Q: What are the target and the starting binder?

A: The target is a bacterial DUF3293 domain-containing protein: MSLWEAYRDSVFICRQRLASQLSFAIISAQNPAGELKNPHLNLCLDKRFEGFLQQARIPFRSVVGASADLRFQEKSWIVFCDKVQAMQLGRDLQQNAIYWVEQNKLYLVPVLYQRTEEYLGLFESRVILLAD

The starting design is a 70-residue minibinder: SKEERLKAYKKLKSEEGLEEILKILKGDEKGREKAEYAHKMIKNPGEDDAFDIAILMIQIVSHVKKAEAQ

Modelled complex:
């Protein structure tokens, strides 16, 4: 299974629901270029990206991207910016791809990869909502 | 800006303000959907809707700015 195929099957562990009319990206700063990094480095990358979003005054929420069986998890951010900016952020973070959500529709968007953007179905169907 | 977001919020309270924004967003289906939903939410807000409303204001202002720049 390629990383692109794994990205297609992701689910998202969320702490809150979002209105289906919102537009946003889901971007990880962890494991740049799909290369697994140690947990301490990944934590630093995640915190650095959070700090950038705060300083740039870009609204965001925490999210965890995961495999369908939940065995692989990658800390990520829901980022409320336009799609062009989201793709640039993905390039800055050396990410193979990002997710874009528009009208509750989920798209897998290539950044470093030479692939065609792919519609993945409804975002809400991939949400696992955490209780307190 | 905060001023632009507050102005949009106040307009979206009324049917007349909604119609003004929808006229600006003619041809922008995504922007119009956001504006219509924001109008409904502002008139009947739930306790947990404040974040979504705040993000909607940001995104509606972005749609309006793009439309006015054309």
């Amino acid at each position: 299974m390629s990383l692109w195929e794994a990205y297609r099957d992701s689910v998202f562990i969320c702490r809150q629901r979002l209105a289906s009319q919102l537009s946003f990206a889901i971007i990880s700063a962890q494991n740049p270029a799909g290369e697994l990094k140690n947990p301490h480095l990944n934590l630093c990358l995640d915190k650095r990206f959070e700090g950038f979003l705060q300083q740039a005054r870009i609204p965001f929420r925490s999210v965890v991207g995961a495999s369908a069986d939940l065995r692989f998890q990658e800390k990520s951010w829901i980022v409320f910016c336009d799609k062009v900016q989201a793709m640039q952020l993905g390039r800055d973070l050396q990410q193979n791809a990002i997710y874009w959500v528009e009208q509750n529709k989920l798209y897998l968007v290539p950044v470093l990869y030479q692939r065609t953007e792919e519609y993945l179905g409804l975002f809400e169907s991939r949400v696992i909502l955490l209780a307190d | 800006s905060k001023e632009e977001r507050l102005k949009a919020y106040k307009k979206l309270k009324s049917e007349e303000g909604l119609e003004e924004i929808l006229k600006i967003l003619k041809g922008d289906e995504k922007g119009r959907e956001k504006a219509e939903y924001a109008h409904k939410m502002i008139k009947n807000p739930g306790e947990d809707d404040a974040f979504d409303i705040a993000i909607l204001m940001i995104q509606i202002v972005s749609h309006v700015k793009k439309a006015e720049a054309q």

Q: Where do they meet?

A: Binder helices 3 and 4 face target loop residues Gln16 to Ala19, Gln21 to Ser23, Pro59, Phe80 and Gln103, plus strand residues Arg61 and Glu102. All structures and binding effects here are computed predictions, not measurements. Each variant is compared with the reference, the best design so far.

Q: Binder Lys34 hydrogen-bonds to target Ser23 and forms a salt bridge with Glu102. Does the K34L variant bind more tightly?

A: No; predicted binding is far weaker, with no reliable pose. Leucine can make neither polar interaction, which probably explains the loss.

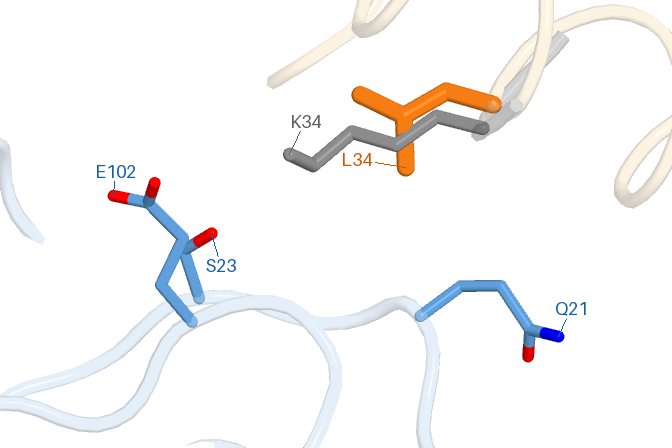
K34L beside target Gln21, Ser23 and Glu102, with the old side chain gray, the new one orange and target residues blue. In every panel, a dashed line is a polar contact in that particular model; some don't hold up in repeat predictions, and the text doesn't count them.

Q: Binder Ile55 rests on target Leu22, Pro59 and Phe80, Ile58 grazes Pro59, and Ala8 and Lys66 make no lasting contact. Do A8I, I55L, I58R and K66E bring about stronger binding?

A: No, predicted binding weakens sharply. Leu55 keeps the same partners and Arg58 lies against Pro59, while binder Glu33 loses its packing on target Gln21. These contacts do not explain so large a drop.

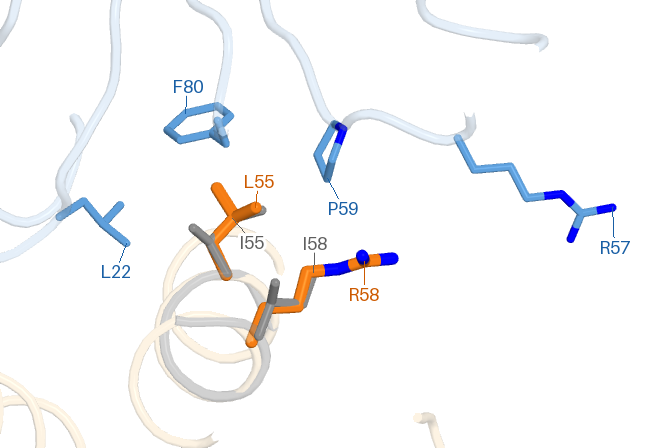
I55L and I58R with target Leu22, Arg57, Pro59 and Phe80.

Q: Binder Glu33 touches target Gln21 and hydrogen-bonds to Gln103. Phe51 sits against Leu18, Arg61 and Phe80, Ile58 brushes Pro59, and Gln59 hydrogen-bonds to the Ser23 backbone. True or false: E33Q, F51D, I58T and Q59K change binding very little.

A: False; modelled binding deteriorates greatly, and the binder has no clear placement. A charged aspartate among greasy target residues is one suspect.

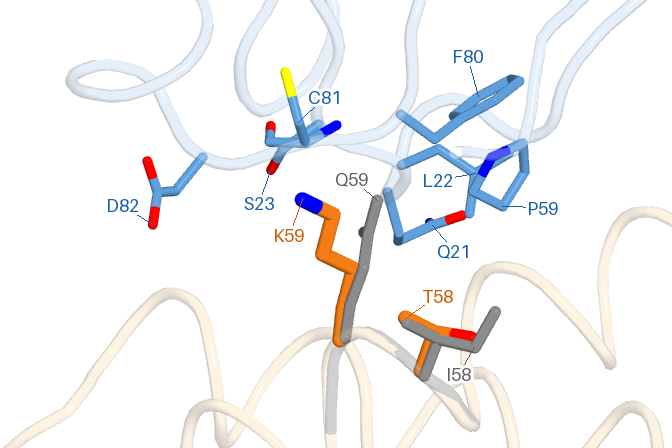
Q59K and I58T, overlaid on the reference pose, near target Ser23, Pro59 and Phe80.

Q: Binder Lys30 leans on target Glu102, Glu33 meets Gln21 and Gln103, and Phe51 and Ile55 share Phe80. With K30R, E33D, F51Y and I55F, is binding tightened or loosened?

A: Greatly loosened, by the look of the prediction, which settles on no pose. Two enlarged neighbors may crowd the target's hydrophobic patch, though the other substitutions could contribute.

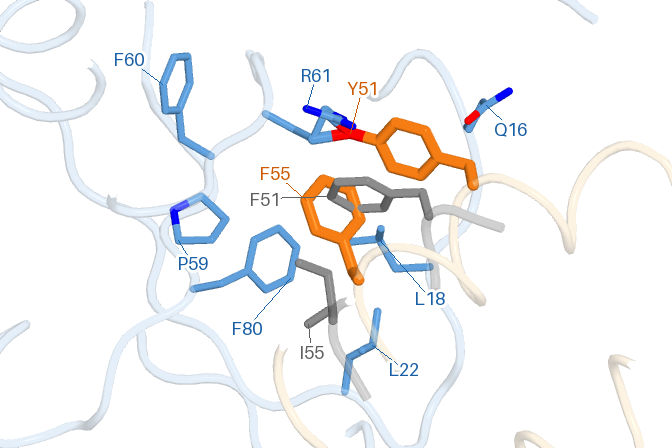
I55F and F51Y with target Leu18, Leu22, Pro59, Arg61 and Phe80.

Q: So if I introduce only I55F, where the binder's isoleucine meets target Leu22, Pro59 and Phe80, does binding go down?

A: Yes, it is predicted to drop steeply, again without a dependable pose. This substitution suffices by itself, perhaps because a rigid ring fits poorly there.

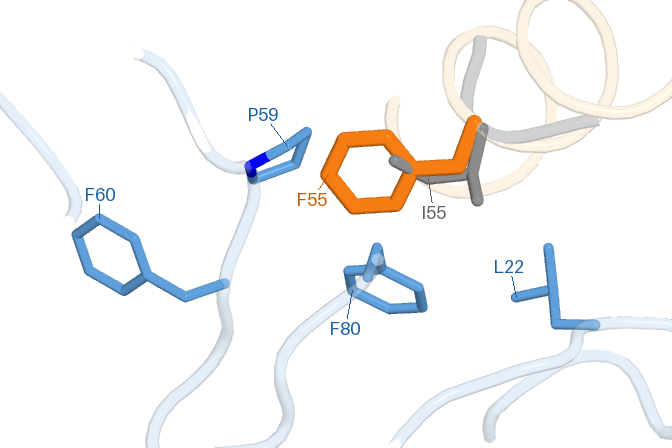
I55F with target Leu22, Pro59, Phe60 and Phe80.

Q: Binder Asp52 touches target Ala19 and hydrogen-bonds to its backbone, Ile55 covers Leu22, Pro59 and Phe80, and Lys7 and Glu68 have no stable partners. Do K7E, D52N, I55M and E68L strengthen the binder's hold?

A: Yes, they strengthen predicted binding, and this variant becomes the reference. Asn52 hydrogen-bonds to the backbones of target Arg17 and Ala19 and nestles against Leu18 and Ala19. Met55 keeps the isoleucine's partners, while binder Glu33 slips off Gln21. An amide can donate hydrogen bonds as well as accept them, and methionine is flexible; either may help, but neither is tested alone.

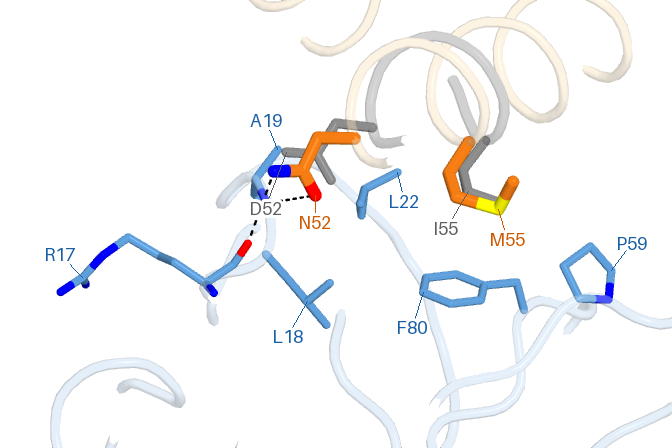
D52N and I55M with target Arg17, Leu18, Ala19, Leu22, Pro59 and Phe80.

Q: Binder Glu33 now hydrogen-bonds to target Gln103, Asn52 and Gln59 bond to the loop backbone, and Phe51 covers Leu18, Arg61 and Phe80. Does the variant with E33L, F51G, N52V and Q59Y bind more tightly?

A: No; computed binding is much weaker, and no convincing complex forms. Removing the ring and several hydrogen-bonding groups together leaves the blame unassigned.

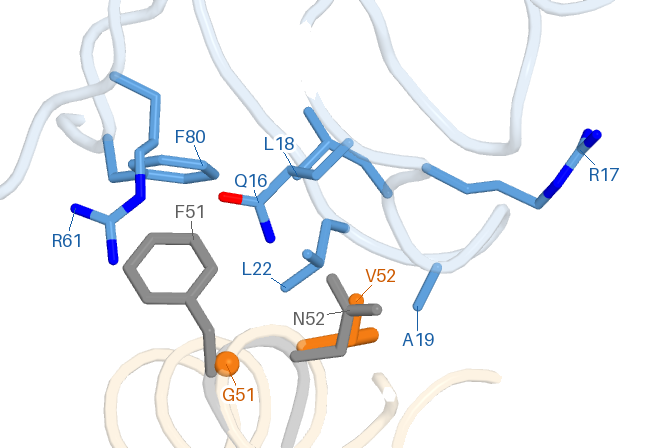
N52V and F51G, overlaid on the reference pose, near target Arg17, Leu18, Ala19, Arg61 and Phe80.

Q: Does F51I alone, replacing the binder's ring against target Leu18, Arg61 and Phe80, bring about stronger binding?

A: No, predicted binding weakens greatly. Ile51 touches only Arg61, and binder Gln59 stops packing against Ser23. A new salt bridge from binder Lys30 to Glu102 does not compensate. Being hydrophobic seems insufficient here: the ring's reach and flat face probably matter.

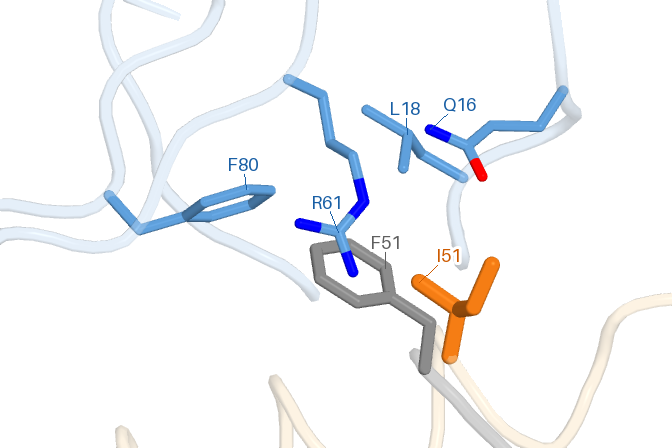
F51I with target Gln16, Leu18, Arg61 and Phe80.

Q: Binder Tyr37 lies against target Ala19 and Gln21. True or false: Y37A changes binding very little.

A: False; predicted binding improves, and this is the new reference. Ala37 still touches Gln21, and binder Met41 now reaches Ala19. Binder Lys30 takes over the Glu102 salt bridge from Lys34 and also meets Gln103. Removing the bulky ring may let helix 3 settle better against the target.

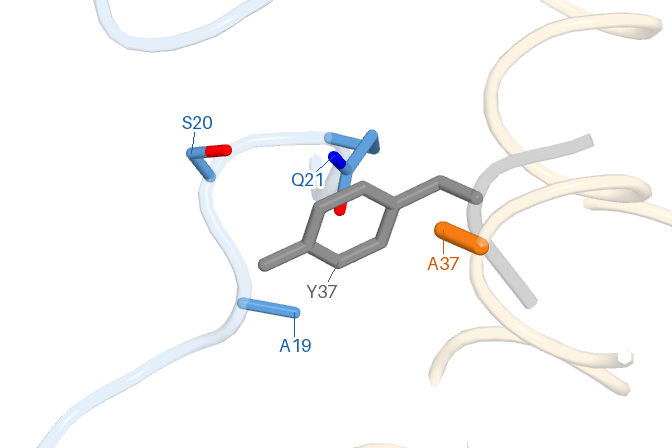
Y37A with target Ala19, Ser20 and Gln21.

Q: Binder Met55 contacts target Leu22, Pro59 and Phe80. With M55W, is binding tightened or loosened?

A: Much loosened, according to the prediction. Trp55 keeps those partners, but binder Phe51 loses Phe80, Met41 loses Ala19 and Lys30 loses Gln103. As with phenylalanine, a ring seems too bulky here.

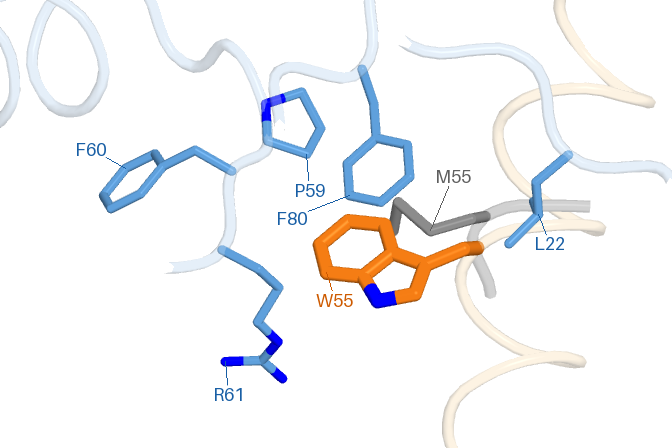
M55W with target Leu22, Pro59, Phe60, Arg61 and Phe80.

Q: Binder Lys34 meets target Gln21 and Ser23, Phe51 meets Leu18, Arg61 and Phe80, Leu56 meets Leu22, and Gln59 meets Leu22 and Ser23. If I introduce K34V, F51E, L56K and Q59R, does binding go down?

A: Yes, computed binding drops heavily, leaving the pose uncertain. Putting charges against a largely nonpolar surface is a plausible cause.

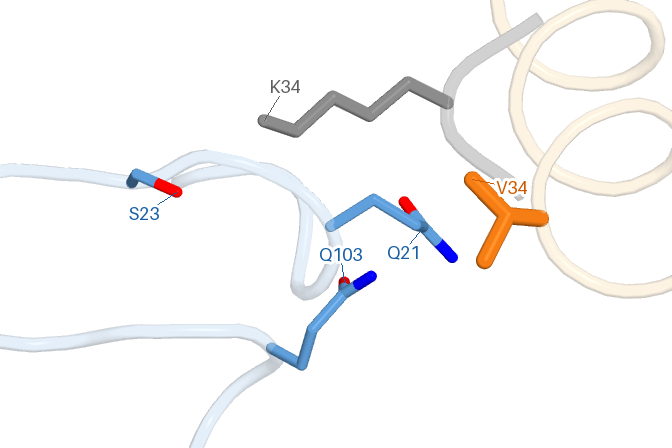
K34V, overlaid on the reference pose, near target Gln21, Ser23 and Gln103.

Q: In this reference, binder Lys34 rests on target Gln21 and hydrogen-bonds to Ser23. Does K34L strengthen the hold?

A: No, predicted binding stays roughly where it was, so the reference keeps lysine. Leu34 retains Gln21 without the Ser23 bond. Binder Lys30 gains a backbone hydrogen bond with Gln103, while Met41 and Gln59 lose packing on Ala19 and Ser23. The same substitution is very costly in the starting design; the likely difference is that Lys30 now supplies the salt bridge to Glu102.

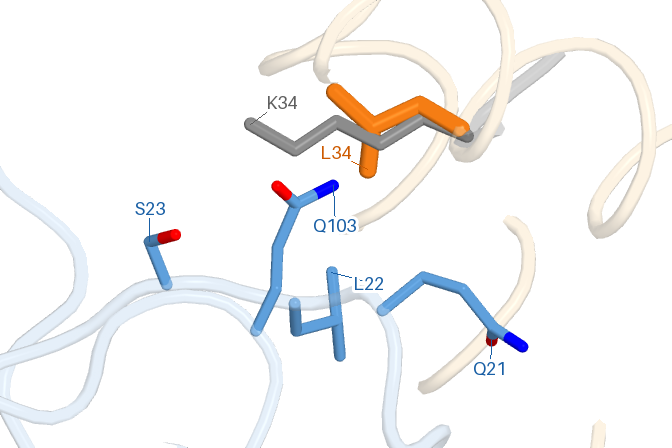
K34L with target Gln21, Leu22, Ser23 and Gln103.

Q: Binder Lys34 touches target Gln21 and Ser23, Phe51 covers Leu18, Arg61 and Phe80, Asn52 bonds to Arg17 and Ala19, and Ile58 skims Pro59. Does the variant with K34Y, F51P, N52A and I58F bind more tightly?

A: No; modelled binding is far weaker, with no trustworthy arrangement. Proline removes the ring and may distort helix 4, and alanine cannot replace the amide's bonds, but their effects cannot be separated.

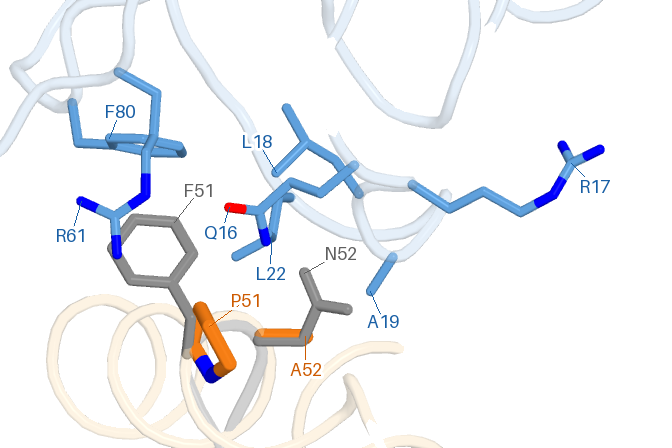
N52A and F51P, overlaid on the reference pose, near target Arg17, Leu18, Ala19, Arg61 and Phe80.

Q: Binder Ala37 touches target Gln21. Does A37L bring about stronger binding?

A: No, predicted binding weakens. Leu37 still touches Gln21 and gains no partner. Since alanine also outperforms tyrosine, this spot appears to favor a small side chain.

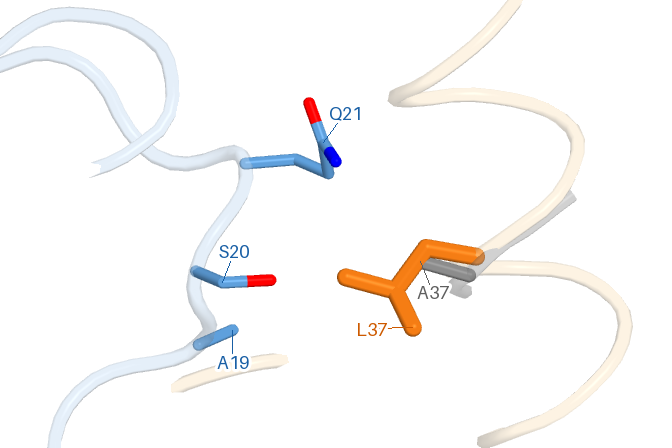
A37L with target Ala19, Ser20 and Gln21.

Q: Binder Ala37 meets target Gln21, Asn52 grips Arg17 to Ala19, Met55 covers Leu22, Pro59 and Phe80, and Ile58 grazes Pro59. True or false: A37F, N52D, M55I and I58R change binding very little.

A: False; predicted binding deteriorates badly. Phe37 touches Ala19 and Gln21, Asp52 retains only Ala19, Ile55 keeps the same partners, and Arg58 rests on Pro59. The Glu102 salt bridge returns from binder Lys30 to Lys34. This largely reverses both accepted variants at the interface, which may explain the loss, though Arg58 could contribute.

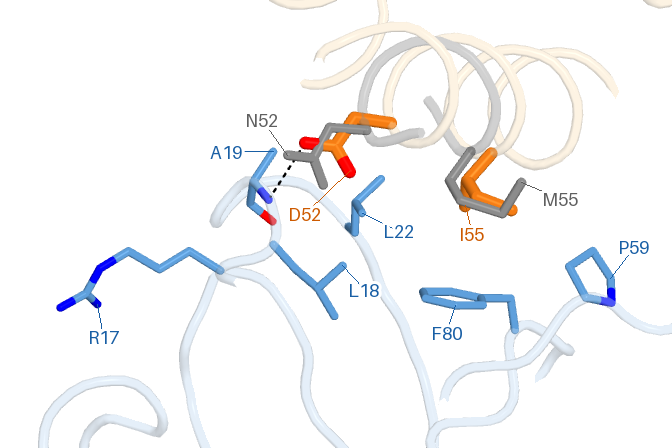
N52D and M55I with target Arg17, Leu18, Ala19, Leu22, Pro59 and Phe80.

Q: Binder Asp48 lightly brushes target Gln16 and Arg17, Asn52 bonds to Arg17 and Ala19, Leu56 touches Leu22, and Gln59 meets Leu22 and Ser23. With D48Y, N52Q, L56T and Q59K, is binding tightened or loosened?

A: Greatly loosened, the prediction suggests, with no well-defined pose. The longer Gln52 may misplace its amide, and Thr56 offers Leu22 less surface, but neither is isolated.

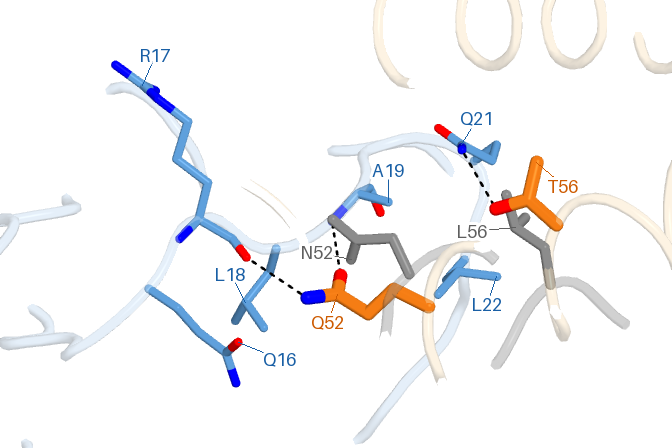
N52Q and L56T with target Arg17, Leu18, Ala19, Gln21 and Leu22.

Q: Which design is best overall?

A: The one carrying K7E, Y37A, D52N, I55M and E68L, which has a confidently modelled interface and is predicted to bind better than the start: SKEERLEAYKKLKSEEGLEEILKILKGDEKGREKAEAAHKMIKNPGEDDAFNIAMLMIQIVSHVKKALAQ

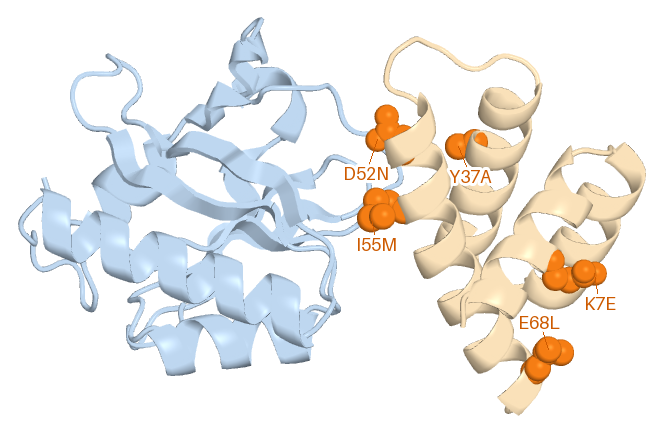
The final complex, with the target pale blue, the binder pale orange and side chains that differ from the start as orange spheres.

Q: What does this target want from a binder?

A: On helix 4, the predictions favor Phe51 against target Leu18, Arg61 and Phe80, and a nonaromatic hydrophobic residue such as Met55 against Leu22, Pro59 and Phe80. Asn52 and Gln59 hydrogen-bond to the target's loop backbone, and Leu56 covers Leu22, although these three are changed only in combinations.

On helix 3, they favor a small residue at 37, with Met41 reaching target Ala19, and a lysine at 30 or 34 paired with Glu102. They argue against losing the ring at 51, adding a ring at 55, enlarging Ala37, or removing the lysine that supplies the salt bridge.